# Fitting an antibody to a charged helical surface

How does an antibody grip a surface where positive and negative side chains sit among polar groups and rings? Burying a charge costs it its water, so a binder must offer a partner in return or leave it exposed. Here that surface belongs to a helix-hairpin-helix domain-containing protein from Oceanospirillum sediminis. Every structure and outcome below is computed, and none is measured.

Target: MWLILSCLLLSSGGALAETGPDQPKTEETQQSVATQTISINSATVNQLTLLKGIGIKKAERIVQYRTEHGPFKTLEAVTAVKGISLRIINQNREELTL

Starting antibody Fv: VH: QVQLQESGPGLVKPSETLSLTCAVSGYSISSMKYLGWIRQPPGKGLEWIGSIFSSGSTYYNPSLKSRVTISVDTSKNQFSLKLSSVTAADTAVYYCAGMSEESLYKYNWGQGTLVTVSS VL: QSVLTQPPSVSAAPGQKVTISCSGSSSNIGIFDVSWYQQLPGTAPKRLIYDDEPADSGIPDRFSGSKSGTSATLGITGLQTGDEADYYCGTLDSSENRVFGGGTKLEIK

Numbering is sequential along each chain. Binder residues are marked heavy or light, and all others are the target's. Each variant is built on the template, the best design so far.

## 1. Heavy 33 and 99

Q: Heavy K33 hydrogen-bonds to Y65, and both it and heavy M99 lie against H69. With K to Y at position 33 and M to G at position 99, is the variant predicted to be at least as good as the template?

A: No, it falls far short. No reliable binding mode emerges. Either replacement could disturb the fit around H69.

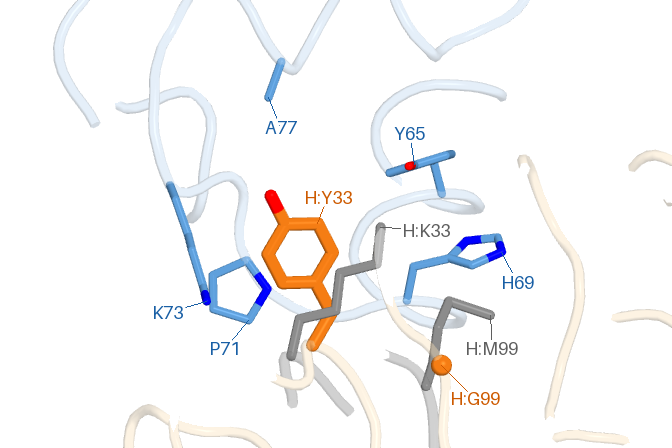
Heavy K to Y at 33 and M to G at 99 near Y65 and H69, with old side chains gray, new ones orange and target residues blue. Each close-up shows one of several predicted models, with close polar atoms joined by dashes; some don't hold up in repeat predictions, and the text doesn't count them.

## 2. Light 98

Q: Light R98, in CDR-L3, rests against E68. Is predicted binding preserved, improved or reduced after R to G at position 98?

A: Greatly reduced, with no dependable placement. Glycine removes a positive side chain beside an acid and may also loosen the loop.

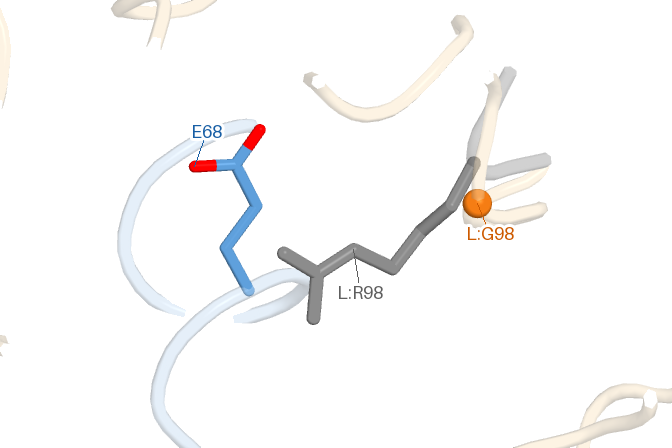
Light R to G at 98 near E68, overlaid on the template's pose.

## 3. Heavy 30 and 34

Q: In CDR-H1, heavy S30 grazes K73 and heavy Y34 leans on E68 and H69. After S to I at position 30 and Y to T at position 34, is the binder expected to attach better?

A: Yes, it is, and both replacements enter the template. Heavy I30 makes no lasting contact, while heavy T34 hydrogen-bonds to H69. Heavy F53 gains E68 and H69, and heavy S54 bonds to K73, though some contacts with Y65 and P71 go. The smaller threonine may make room for heavy F53, but neither replacement is tested alone.

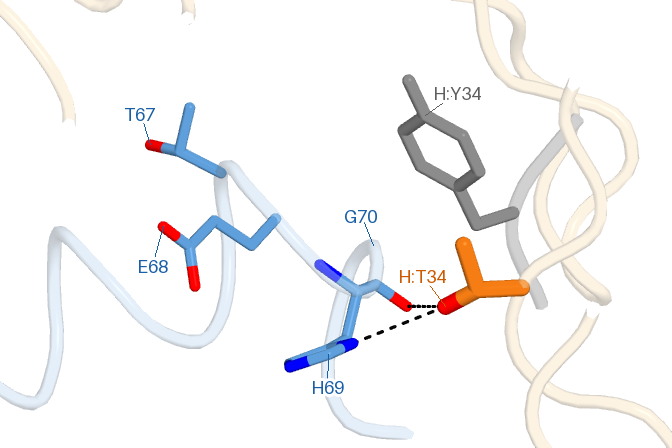
Heavy Y to T at 34 beside E68 and H69.

## 4. Heavy 101 and light 52

Q: Heavy E101 forms a salt bridge with K73, and light D52 with K82. With E to W at heavy position 101 and D to Y at light position 52, does predicted binding match the template's?

A: No, it falls far below, and the placement is uncertain. Two lysines lose their acidic partners together, which probably hurts.

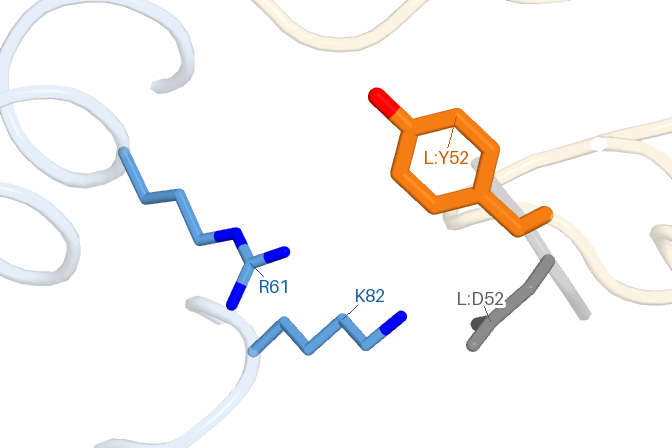
Light D to Y at 52 near R61 and K82, overlaid on the template's pose.

## 5. Heavy 33 and 34

Q: Heavy K33 hydrogen-bonds to Y65, and heavy T34 to H69. What happens to predicted binding after K to S at position 33 and T to Y at position 34?

A: It drops sharply. The binder shifts, with heavy S33 bonding to the H69 backbone and heavy Y34 lying against H69. Heavy F53 loses E68 and H69, which fits crowding by tyrosine, though losing the lysine may matter too.

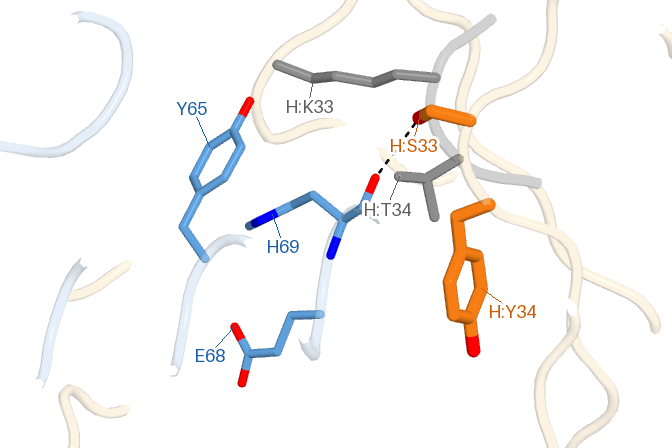
Heavy K to S at 33 and T to Y at 34 near Y65, E68 and H69.

## 6. Light 32

Q: Light F32, in CDR-L1, covers Q64. Would you expect better attachment after F to V at position 32?

A: No, predicted attachment is far weaker, without a trustworthy pose. Valine probably cannot replace the ring's broad surface against this helix.

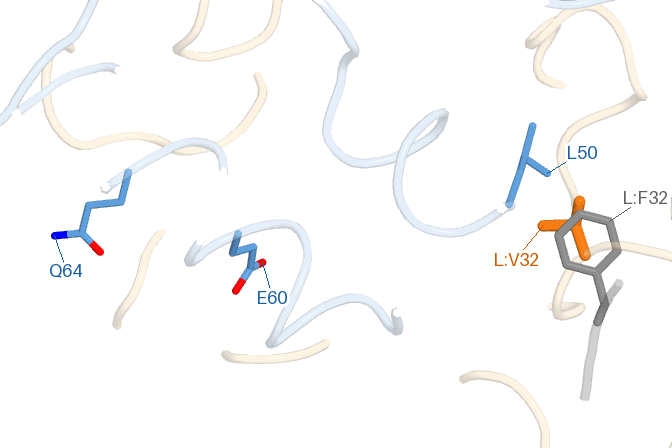
Light F to V at 32 near E60 and Q64.

## 7. Light 52

Q: Light D52, in CDR-L2, pairs with K82. Does D to T at position 52 keep predicted binding at the template's level or above?

A: No, it falls well short. Light T52 only brushes K82, and the heavy chain loses its T34 bond to H69 and S54 bond to K73. A neutral hydroxyl seems a poor substitute for the charge.

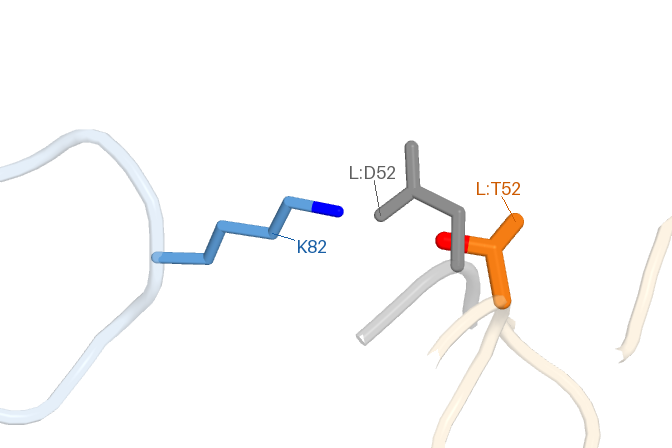
Light D to T at 52 beside K82.

## 8. Light 53 and 98

Q: Light E53 forms a salt bridge with K82, while light R98 touches E68 and bonds to its backbone. Do E to K at position 53 and R to V at position 98 preserve, improve or reduce predicted binding?

A: They reduce it. Light K53 scarcely reaches K82, and light V98 has no stable contact. Like charges near K82 or lost support for E68 could each be responsible.

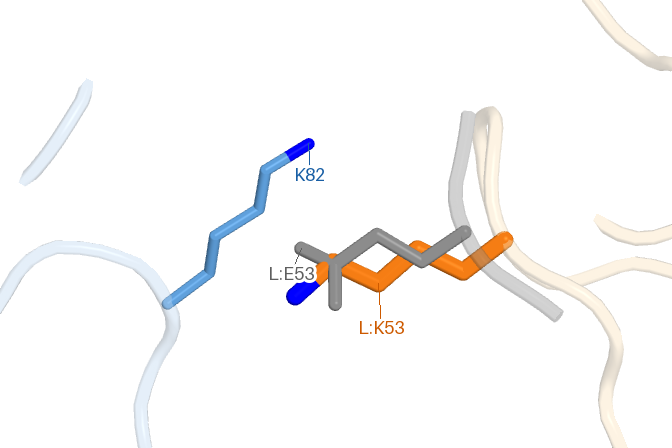
Light E to K at 53 beside K82.

## 9. Heavy 59 and 105

Q: Heavy Y59 rests on T67, and heavy Y105 skims K82. Is attachment predicted to be better after Y to W at position 59 and Y to N at position 105?

A: No, it is much worse. The binder shifts, heavy W59 finds no steady partner, and heavy N105 just brushes H69. Tryptophan may fit poorly at T67, but the two effects cannot be separated.

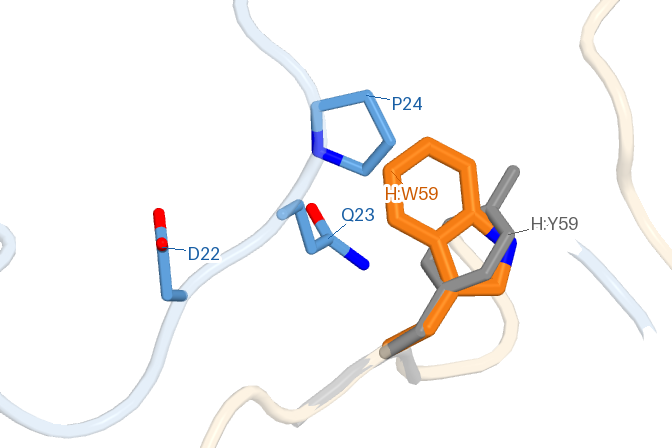
Heavy Y to W at 59 with D22, Q23 and P24, the template overlaid on the new pose.

## 10. Light 51 and 92

Q: Light D51 bridges R61 and K82, and light L92 nestles against Q64, T67 and E68. With D to N at position 51 and L to F at position 92, does the variant equal the template in prediction?

A: No, it misses by a wide margin. In a shifted pose, light N51 loses both salt bridges and light F92 keeps only T67 and E68. Lost charge, added bulk or both may be the cause.

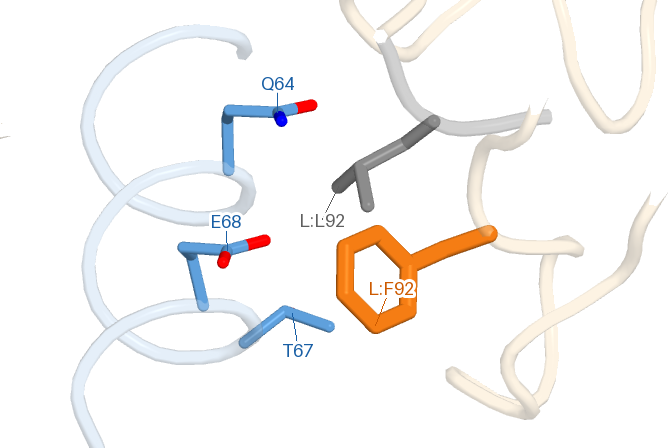
Light L to F at 92 near Q64, T67 and E68.

## 11. Light 52 and 96

Q: Light D52 pairs with K82, and light E96 hydrogen-bonds to T67. How does predicted binding respond to D to Y at position 52 and E to Y at position 96?

A: It is reduced. The binder shifts and light Y52 holds no contact, while light Y96 lies on V63 and T67 without the hydrogen bond. The loss is milder than with threonine at light 52 alone, so the new packing may partly compensate.

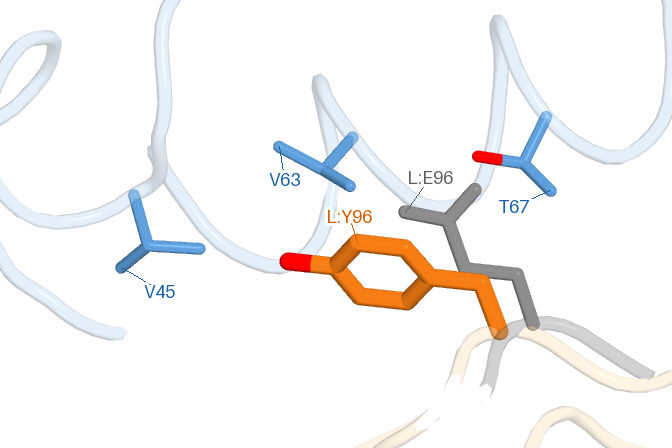
Light E to Y at 96 near V63 and T67.

## 12. Heavy 99

Q: Heavy M99, in CDR-H3, presses on H69. Should the binder attach better after M to P at position 99?

A: No, predicted attachment is much poorer, with no credible pose. Proline, like glycine earlier, lacks methionine's reach and may reshape the loop.

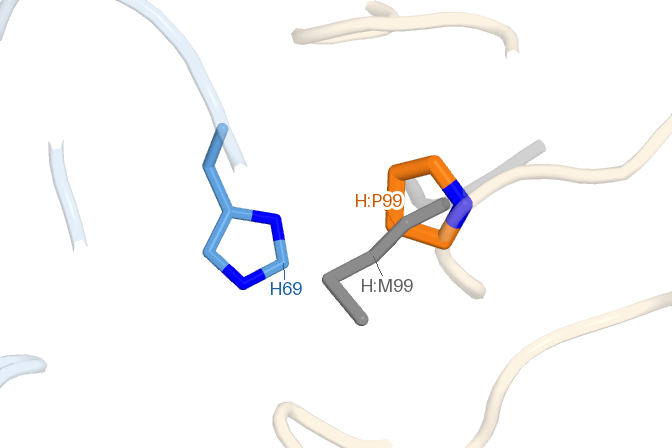
Heavy M to P at 99 near H69, overlaid on the template's pose.

## 13. Heavy 33

Q: Heavy K33 hydrogen-bonds to Y65. Does K to F at position 33 meet the template's standard of predicted binding?

A: No, it falls far short. The binder adopts a different pose, with heavy F33 on L75, E76, L86 and I89. Phenylalanine cannot make lysine's hydrogen bond and may prefer this greasier patch.

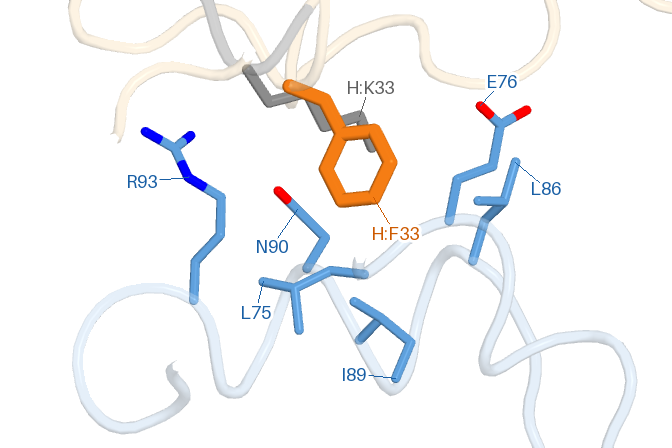
Heavy K to F at 33 near L75, E76, L86 and I89, the template overlaid on the new pose.

## 14. Heavy 54 and 55

Q: In CDR-H2, heavy S54 hydrogen-bonds to K73 and heavy S55 touches P71. Is predicted binding kept, raised or lowered by S to D at position 54 and S to Y at position 55?

A: Lowered. Heavy D54 gains a salt bridge to K73 and heavy Y55 lies against it, but the binder shifts, breaking the heavy K33 bond to Y65 and heavy T34 bond to H69. The local gain apparently costs more elsewhere.

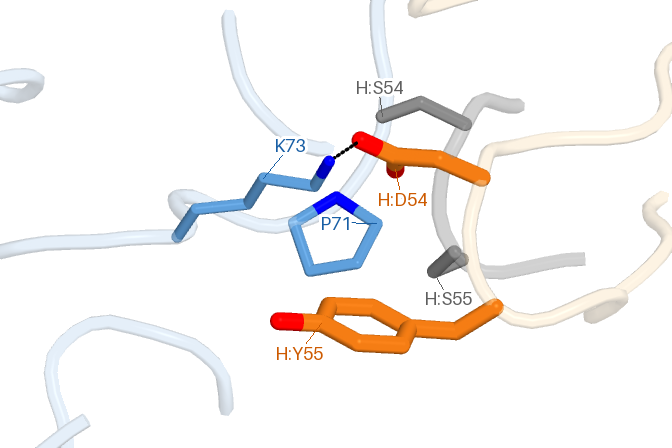
Heavy S to D at 54 and S to Y at 55 near P71 and K73.

## 15. Heavy 101

Q: Heavy E101, in CDR-H3, pairs with K73. Does E to D at position 101 give better predicted attachment?

A: No, far worse, with no reliable placement. Aspartate keeps the charge but is one carbon shorter, suggesting that reach matters.

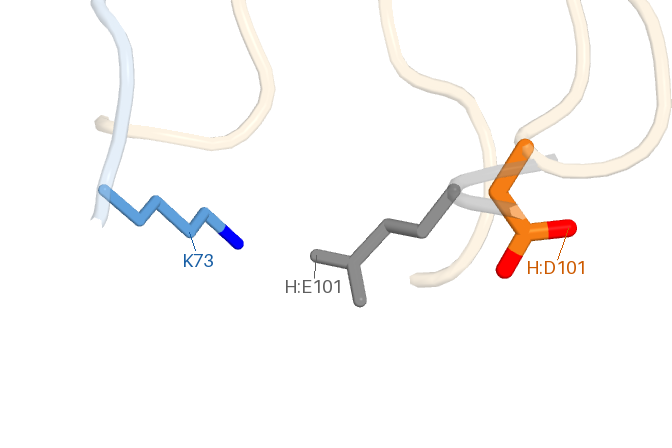
Heavy E to D at 101 beside K73.

## 16. Light 33

Q: Light D33, in CDR-L1, forms salt bridges with K57 and R61, and its backbone bonds to Q64. Is D to G at position 33 predicted to be at least as good as the template?

A: Yes, it surpasses it and becomes the template. Light G33 loses both salt bridges but keeps the backbone bond. The binder shifts, giving up a few contacts while heavy L104 and Y105 regain Y65 and heavy F53 regains P71. Exposed salt bridges can be worth little, and removing the side chain may allow better seating.

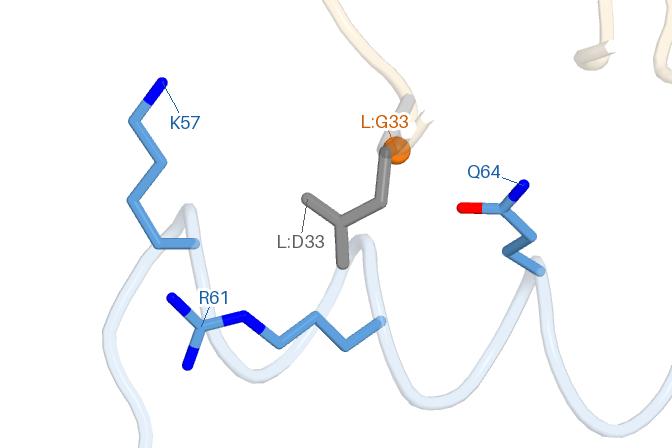
Light D to G at 33 near K57, R61 and Q64.

## What the target wants

The best design carries heavy I30, heavy T34 and light G33. Its modelled interface is confident, and it is predicted to bind far better than the start.

Final design: VH: QVQLQESGPGLVKPSETLSLTCAVSGYSIISMKTLGWIRQPPGKGLEWIGSIFSSGSTYYNPSLKSRVTISVDTSKNQFSLKLSSVTAADTAVYYCAGMSEESLYKYNWGQGTLVTVSS VL: QSVLTQPPSVSAAPGQKVTISCSGSSSNIGIFGVSWYQQLPGTAPKRLIYDDEPADSGIPDRFSGSKSGTSATLGITGLQTGDEADYYCGTLDSSENRVFGGGTKLEIK

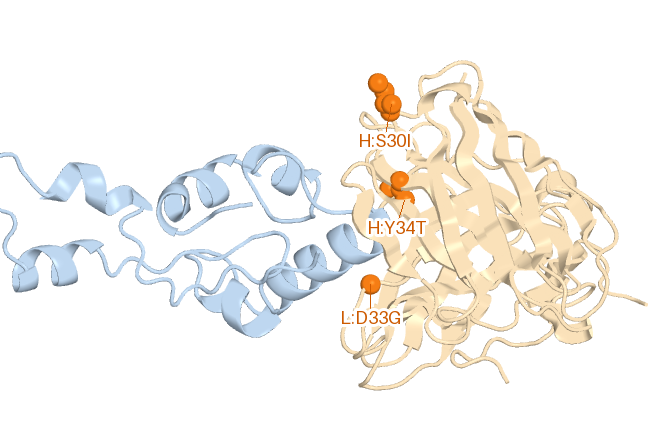
The whole final complex, with the target pale blue, the binder pale orange and side chains that differ from the start as orange spheres.

The predictions favor a close fit along the target from Q64 to H69. Single replacements support an aromatic ring at light 32 against Q64, lysine at heavy 33 for Y65, arginine at light 98 for E68 and methionine at heavy 99 against H69. Heavy F53 and light L92 add packing around this stretch.

In the neighboring loops, the predictions favor acids: a full-length glutamate at heavy 101 for K73 and aspartate at light 52 for K82. They also favor glycine at light 33 and, less certainly, a small polar residue at heavy 34.

Avoid stripping those two acids, shortening the side chains that cover Q64, E68 and H69, or putting a ring at heavy 33. In these models, a salt bridge seems to help only when it suits the seating of the whole binder.